Target, large ribosomal subunit protein uL10 from Puniceicoccales: MQPEKKFLVEEVGQYLEKSDYVYLADFERVTVAETEELRRILAEVGAEFHVVKNRILKIAASDREMPIEEENYRGPTALVVGGENAAGVAKALEKFFKDKKKLEIKGGVLDNNPLSASQISDLAKLPSKEILQAQLLGLLNQPASQMVRIIQAVPQGLLNVLHAKSEQDG

Starting binder: SRAERRRRFRETRNKLKKALEKQKKKAEEEGGEEAAEKFEKVIELVLSLFSLLMNLFGDFDKDPAFQEAMRRLQ

Folding the sequences together gives this model.
């Protein structure tokens, strides 16, 4: 591997280690001004983005056994990482796409589980931390016979994400 | 660090699972195998929701209300 390429692979690898999640978005036609706005928005949720070459990203992800789907390596890629608020970052990215019609999410990885663009959209729609905590605490304080009623109140998008995660934790 | 968080995650998840399995055993003694099967679904959902909160919000296991609920459950 050429030294310049090896340096780039290491650099992207360091980005991939900044958080338990990674989102990939289509960076096509994003302007310098829009890039600056995006950086400010992401900083508010503790995140950052980096434009990466797909070939370099593929090598860096392969070295770490990250399950990035092959179709996510198509087109110019922005790599979004950082912080501990994966849902908040997903929400910020979806708002940006809705406002600018640019930076469409292609897919991602959460805790080494692949996520489709649809699943990341579901993450963006999750209730607040306080609501999710209340749901879990409500279950823990109920007799077993009543937990079924509380479970049925959980949004389907949340269940879809939980189902994928549970299968990977196995 | 991430390694410490993963260790805390595994330890707390195991404690939660153990406490819920104890409740499942009590349910089985009172309502038989059908009650145990229904409770198993509850265990799966609770553990999955805990995993999600840990993955999305970091130090959820340190939340005082969660810690109190864990104490009461055990």
């Amino acid at each position: 591997m050429q030294p310049e390429k090896k340096f780039l692979v290491e650099e992207v690898g360091q980005y991939l280690e900044k958080s338990d999640y990674v989102y990939l978005a289509d960076f096509e036609r994003v302007t310098v001004a829009e890039t600056e706005e995006l950086r400010r928005i992401l900083a508010e949720v503790g995140a950052e983005f980096h434009v990466v070459k797909n070939r370099i990203l593929k090598i860096a992800a392969s070295d770490r056994e990250m399950p990035i789907e092959e179709e996510n390596y198509r087109g110019p890629t922005a790599l979004v990482v950082g912080g501990e608020n994966a849902a908040g970052v997903a929400k910020a990215l979806e708002k940006f796409f809705k406002d600018k019609k640019k930076l469409e999410i292609k897919g991602g990885v959460l805790d080494n589980n692949p996520l489709s663009a649809s699943q990341i959209s579901d993450l963006a729609k999750l209730p607040s931390k306080e609501i999710l905590q209340a749901q879990l605490l409500g279950l823990l304080n109920q007799p077993a016979s009543q937990m079924v009623r509380i479970i049925q109140a959980v949004p389907q998008g949340l269940l879809n994400v939980l189902h994928a995660k549970s299968e990977q934790d196995g | 660090s991430r390694a410490e968080r993963r260790r805390r995650f595994r330890e707390t998840r195991n404690k939660l699972k153990k406490a819920l399995e104890k409740q499942k055993k009590k349910a089985e003694e009172e309502g038989g195998e059908e009650a145990a099967e229904k409770f198993e679904k509850v265990i799966e959902l609770v553990l999955s929701l805990f995993s999600l909160l840990m993955n999305l919000f970091g130090d959820f296991d340190k939340d005082p209300a969660f810690q109190e609920a864990m104490r009461r459950l055990q």

The site centred on a hydrophobic helical surface of the target, including Leu132, Leu136, Leu139, Leu140, Ile151 and Leu162, bordered by acidic Asp20, Glu84 and Asp111. The binder lay across it with its second helix, flanked by its first and third. All structures and effects on binding are computed estimates, presumably reasonable but never measured.

Each trial modified the best design so far, called the parent sequence. Mutated residues are the binder's, and the partners they contact are the target's.

## Trial 1

Two second-helix leucines were mutated: Leu45 to Ile and Leu56 to Asn. The former had rested on Ile151, the latter on Ala86, Ala87 and Leu123. In short, binding was likely unchanged, and the parent sequence stayed. Ile45 kept its partner, while Asn56 formed a backbone hydrogen bond with Ala86, perhaps offsetting the lost packing.

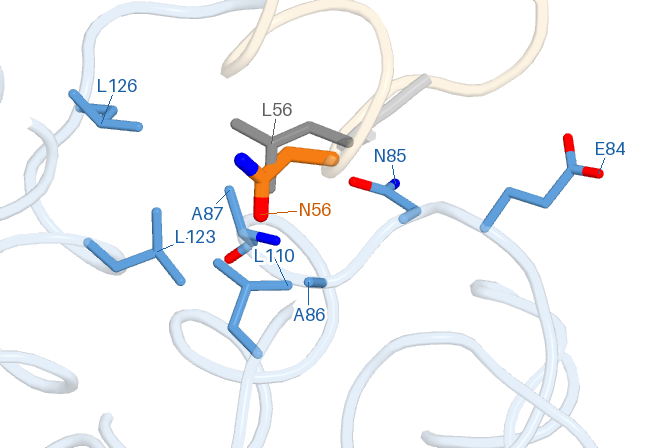
Leu56 to Asn near target Ala86, Ala87 and Leu123, with the old side chain gray, the new orange and target residues blue. Each close-up shows one of several predicted models, with close polar atoms joined by dashes; the text follows the consensus of the predictions, so the two can differ.

## Trial 2

Leu53 to Glu altered a residue touching Leu132, Gln133 and Leu136, and Asn55 to Glu one touching Asp111. When these were introduced, predicted binding was left essentially unchanged, so neither was kept. Glu53 retained the same neighbours. Glu55 formed a salt bridge with Lys165 but sat near the like-charged Asp111, effects that may have cancelled.

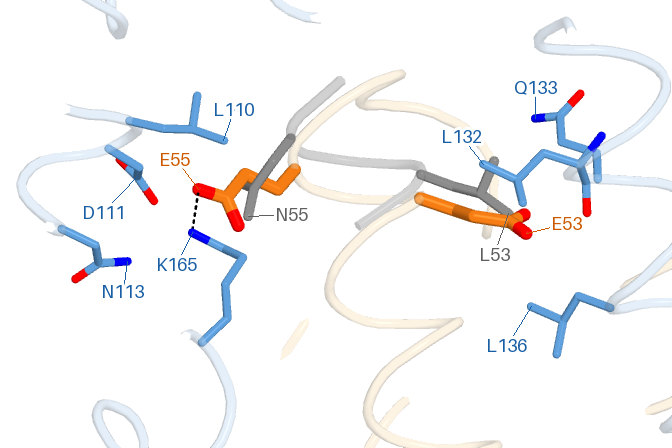
Asn55 to Glu and Leu53 to Glu, with target Asp111, Lys165, Leu132 and Leu136.

## Trial 3

The mutations were Arg5 to His, Leu16 to Ala and Phe66 to Arg. Arg5 had paired with Asp20, Leu16 had grazed Leu140, and third-helix Phe66 had covered Leu136, Leu137 and Leu140. The variant's predicted affinity came out behind the parent's. It could not be placed reliably on the target, though losing a salt bridge and putting charge against leucines were plausible causes.

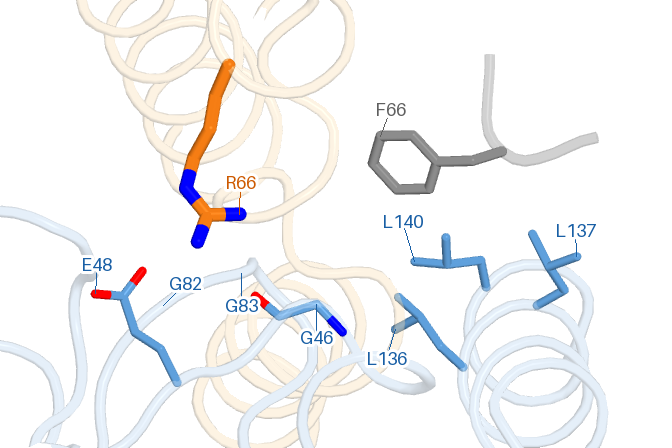
Phe66 to Arg, overlaid on the parent's pose, with target Leu136, Leu137 and Leu140.

## Trial 4

Val42 to Arg and Asn55 to Phe changed second-helix residues that had touched Met147 and Ile151, and Asp111, respectively. The likely result was better binding, and this became the parent sequence. Arg42 hydrogen-bonded to the backbone of Leu139, Gln142 and Pro143, where a target helix ends and carbonyls are typically available. Phe55 lay against Asp111, Leu162 and Lys165. Either mutation could have supplied the gain.

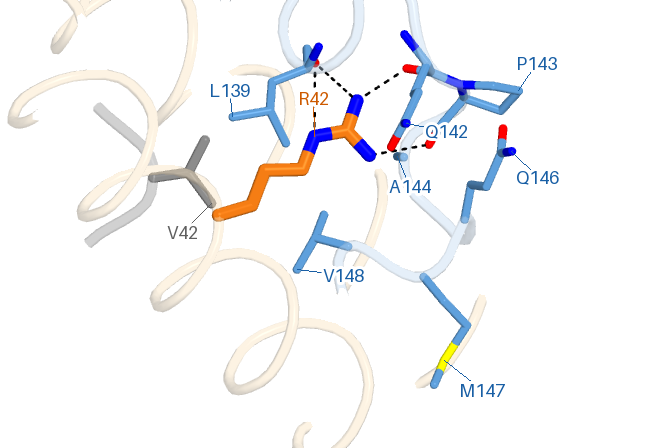
Val42 to Arg, with target Leu139, Gln142, Pro143 and Met147.

## Trial 5

Val46 to Ala shortened a side chain lying on Leu136, Leu139 and Leu140, while Gly58 to Lys changed a loop residue without a steady partner. Their introduction improved predicted binding, and both were carried forward. Ala46 touched only Leu139, and Lys58 brushed Asp20 and Glu84. Binder Arg2 switched from Asp20 to Asp111, which binder Arg5 also reached. Alanine's helix preference or added positive charge near acids may have helped.

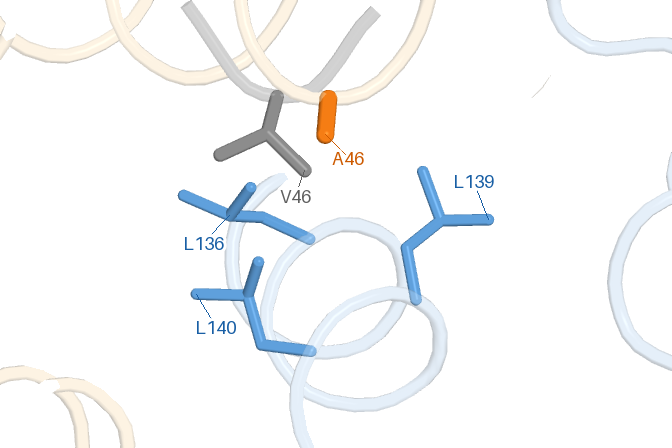
Val46 to Ala, with target Leu136, Leu139 and Leu140.

## Trial 6

In the second helix, Ala35 to Gly affected a residue with no steady contact, and Ser48 to Lys one touching Val154. The variant's computed affinity fell behind the parent's, and it was dropped. Lys48 lay on Leu159, while binder Ser51 lost Leu162 and binder Leu52 lost Leu132. Gly35 remained uninvolved with the target but may have loosened the helix.

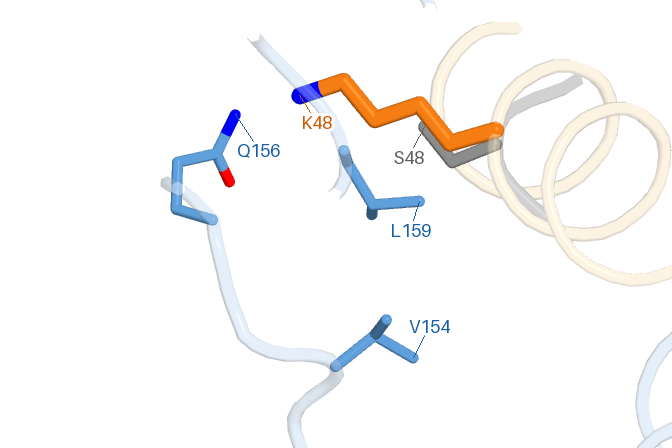
Ser48 to Lys, with target Val154, Gln156 and Leu159.

## Trial 7

Arg42 to Leu replaced the side chain bonded to the backbone of Leu139, Gln142 and Pro143, and Leu56 to Val replaced one resting on Leu123. In brief, binding was likely worse. Leu42 touched Leu139, and Val56 met Ala87 instead of Leu123. Leucine's side chain cannot donate hydrogen bonds, which probably contributed, as may the loss of the first helix's salt bridges to Asp111.

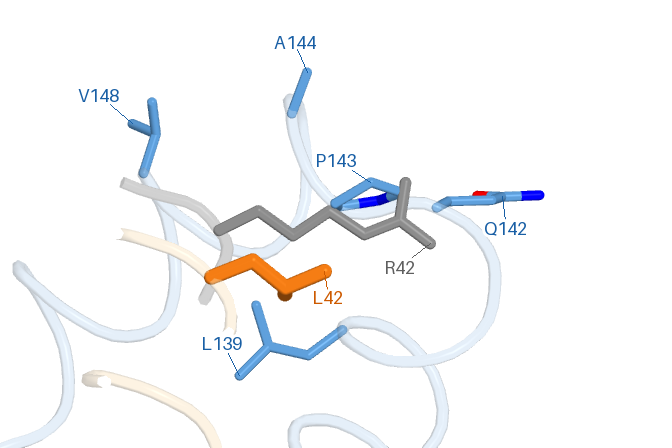
Arg42 to Leu, with target Leu139, Gln142 and Pro143.

## Trial 8

This trial combined Arg5 to Asp, Ser48 to Lys and Leu56 to Tyr. The original residues had engaged Asp20 and Asp111, Val154, and Leu123, respectively. With these mutations, predicted binding weakened greatly. Lys48 reached Leu159, Asn160 and His163, but Asp5 had no steady partner and Tyr56 only skimmed its surroundings. Reversing a charge beside target acids and displacing the leucine probably outweighed any benefit.

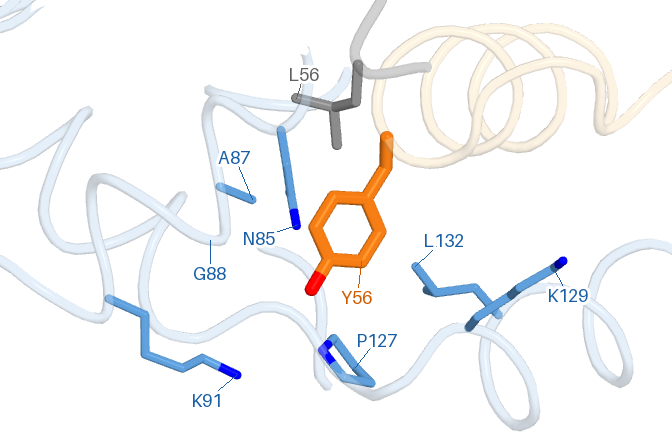
Leu56 to Tyr, with target Asn85, Ala87, Lys129 and Leu132.

## Trial 9

Arg42 to Asn was paired with Leu52 to Lys. Arg42 had bonded to the target backbone, and second-helix Leu52 had nestled against Leu126, Leu132 and Val154. Predicted affinity came out far behind the parent's. Asn42 touched only Met147, apparently too short to replace arginine, and Lys52 found no steady partner in a patch presumably unsuited to charge.

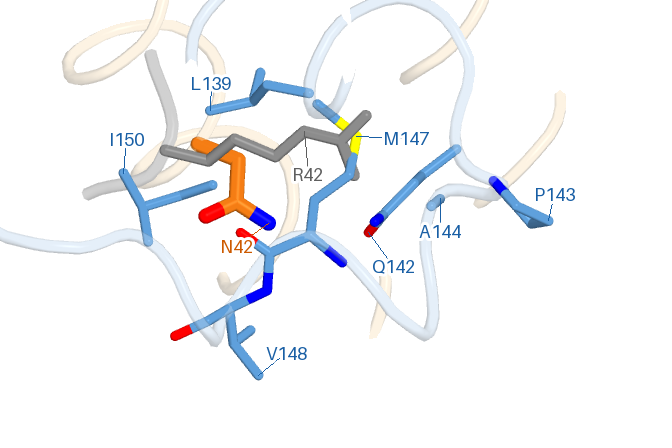
Arg42 to Asn, with target Leu139, Gln142, Pro143 and Met147.

## Trial 10

Leu52 to Gln changed the same hydrophobic contact, and Arg72 to Asp changed a third-helix residue grazing Asn141. The verdict was likely much worse binding. Gln52 kept only Val154, Asp72 had no steady contact, and binder Phe66 and Ala69 lost Leu140. Since Arg72 had barely engaged the target, polarity at position 52 was the likelier cause, although this was not isolated.

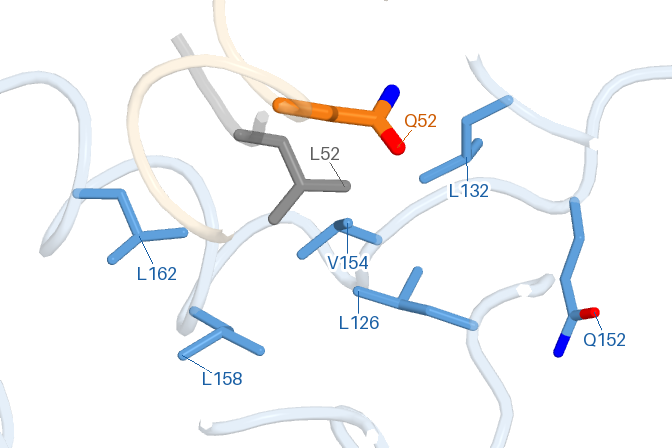
Leu52 to Gln, with target Leu126, Leu132 and Val154.

## Trial 11

The mutations were Arg13 to Tyr, Ser48 to Lys and Met54 to Phe. First-helix Arg13 had brushed Ser166, Ser48 had touched Val154, and Met54 had no steady partner. Together they improved predicted binding, giving a new parent sequence. Tyr13 lay on His163 and hydrogen-bonded to it and Glu167, while Lys48 stretched along Leu159 and His163 and bonded to Asn160. Phe54 made no steady contact. Joint engagement of this target helix may explain the gain, since Lys48 had also appeared in poorer variants.

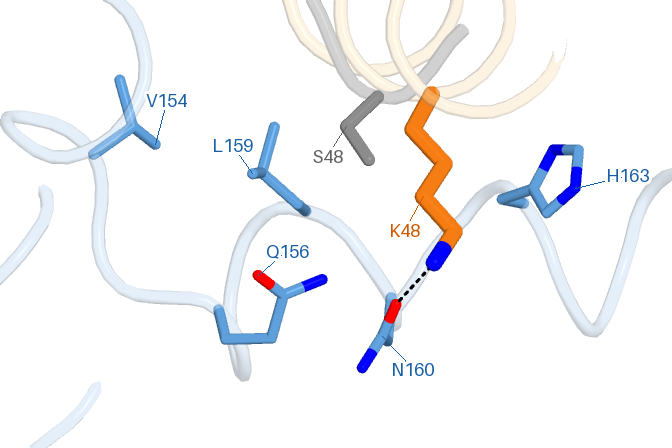
Ser48 to Lys, with target Leu159, Asn160 and His163.

## Trial 12

Arg10 to Thr, Tyr13 to Trp and Lys48 to Glu altered residues that had hydrogen-bonded to the Ser166 backbone, to His163 and Glu167, and to Asn160, respectively. The variant's modelled affinity trailed the parent's. Thr10 and Trp13 had no steady partners, and Glu48 merely grazed Leu159. This target helix seemed to favor well-placed hydrogen-bond donors over aromatic bulk alone.

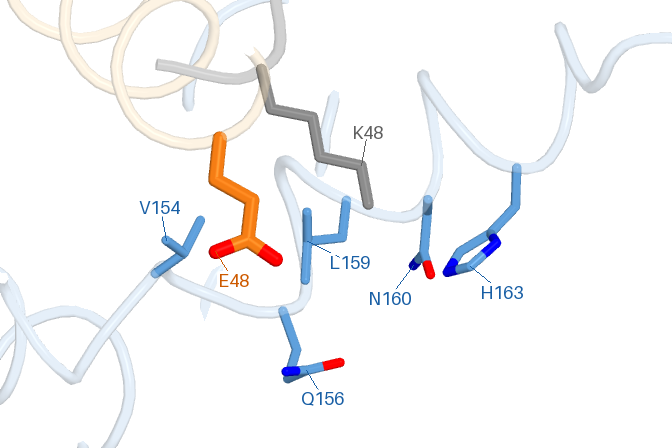
Lys48 to Glu, with target Leu159, Asn160 and His163.

## Trial 13

This trial introduced Arg6 to His, Leu49 to Tyr and Lys58 to Arg. Arg6 had paired with Asp111 and Asp169, Leu49 had lain on Gln135, Leu136 and Leu159, and Lys58 had contacted Glu84. Overall, binding was likely worse. His6 kept only a hydrogen bond to Asp111, Tyr49 bonded to Gln135 and the Ile151 backbone, and Arg58 paired with Asp20. The new bonds may not have repaid the loss of Arg6's salt bridges and of packing by binder Phe50 and Phe55.

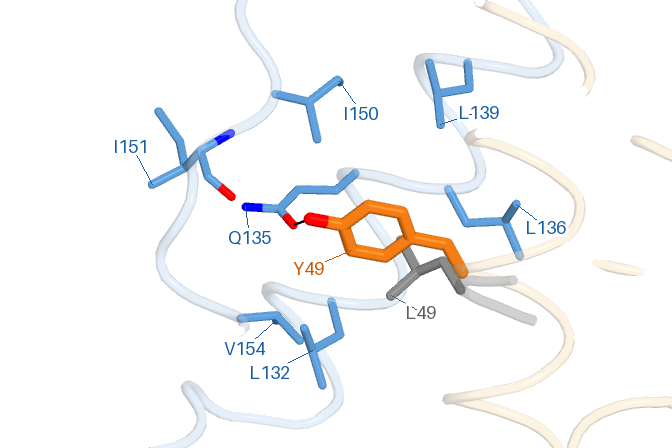
Leu49 to Tyr, with target Gln135, Leu136, Ile151 and Val154.

## Trial 14

Phe9 to Tyr changed a first-helix residue resting on Ser166, and Ala27 to Val one with no steady contact. Introducing them left predicted binding essentially unchanged, and the parent stayed. Tyr9 hydrogen-bonded to Ser166 and Val27 touched Ala144, contacts perhaps too peripheral to matter.

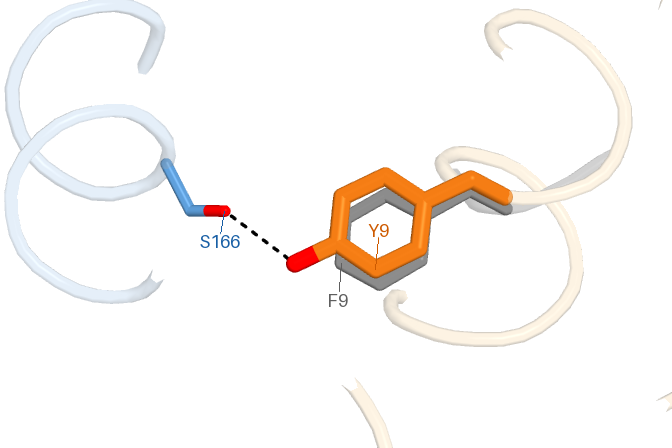
Phe9 to Tyr, with target Ser166.

## Trial 15

The mutations were Arg42 to Val and Leu52 to Ile. In this parent, Arg42 had bonded to the backbone of Leu139 and Gln142, while Leu52 only lightly touched Val154, Leu158, Leu159 and Leu162. Computed affinity came out far behind. Val42 met Met147 and Val148, and Ile52 lay on Leu158 and Leu162. Because isoleucine preserved hydrophobic contact, the missing arginine bonds were the likelier cause, though its branched shape may also have mattered.

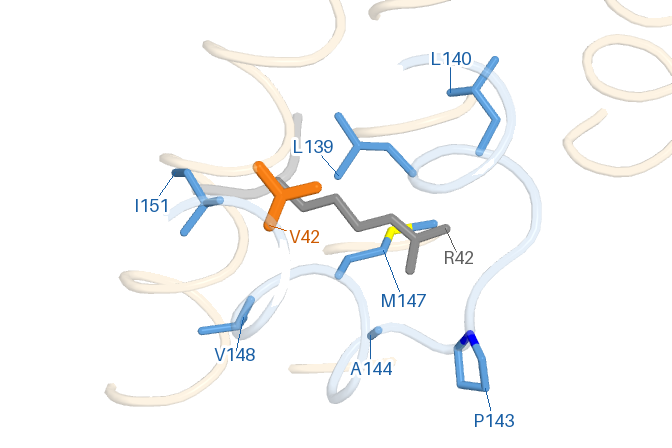
Arg42 to Val, with target Leu139, Met147 and Val148.

## Trial 16

Leu47 to Trp was combined with Leu56 to Arg. Leu47 had grazed His163, while Leu56 had rested on Leu123 and made a backbone hydrogen bond with Ala86. The likely outcome was much worse binding. Trp47 still only grazed His163, Arg56 had no steady partner, and binder Arg5 and Arg6 lost salt bridges to Asp20 and Asp111, respectively. A long, charged residue at position 56 probably unseated the binder.

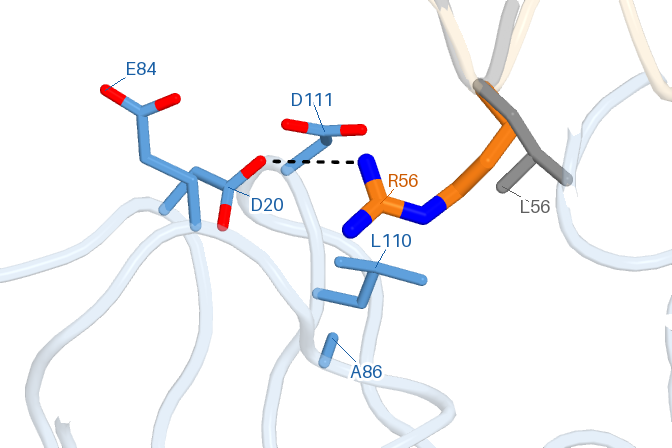
Leu56 to Arg, with the parent overlaid on the new pose, near target Asp20, Glu84, Ala86 and Asp111.

## Resulting design

The best design came from trial 11 and also carried the mutations of trials 4 and 5. It was predicted to bind far better than the starting binder, with a confidently modelled interface.

Final binder: SRAERRRRFRETYNKLKKALEKQKKKAEEEGGEEAAEKFEKRIELALKLFSLLFFLFKDFDKDPAFQEAMRRLQ

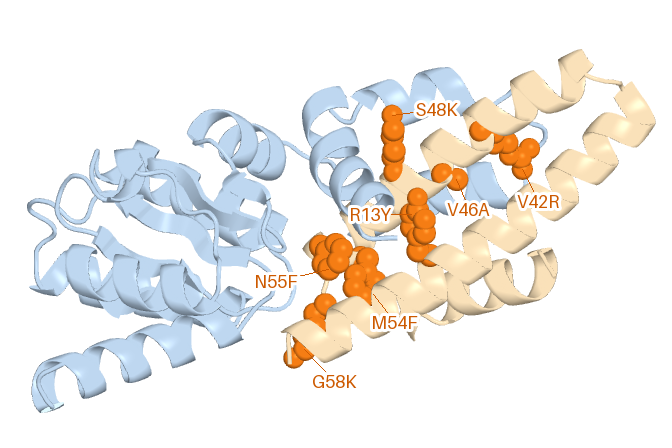
The final complex, with the target pale blue, the binder pale orange and side chains differing from the start as orange spheres.

Although mutations were never tested singly, the predictions favored a hydrophobic second helix, with binder Leu49, Leu52, Phe55 and Leu56 facing the target's leucines, a small Ala46, and Phe66 from the third helix on target Leu136. Around this core they favored hydrogen-bond donors: binder Arg42 for the target backbone at Leu139 and Gln142, and binder Tyr13 and Lys48 for target Asn160, His163 and Glu167. Binder Arg5 and Arg6 suited the target's Asp20, Asp111 and Asp169.

The predictions argued against replacing binder Arg42, placing polar residues at position 52, putting tyrosine or arginine at 56, and removing the first helix's positive charges. Isoleucine at 45, glutamate at 53, asparagine at 56 and tyrosine at 9 appeared tolerated in the combinations tried, without a predicted gain.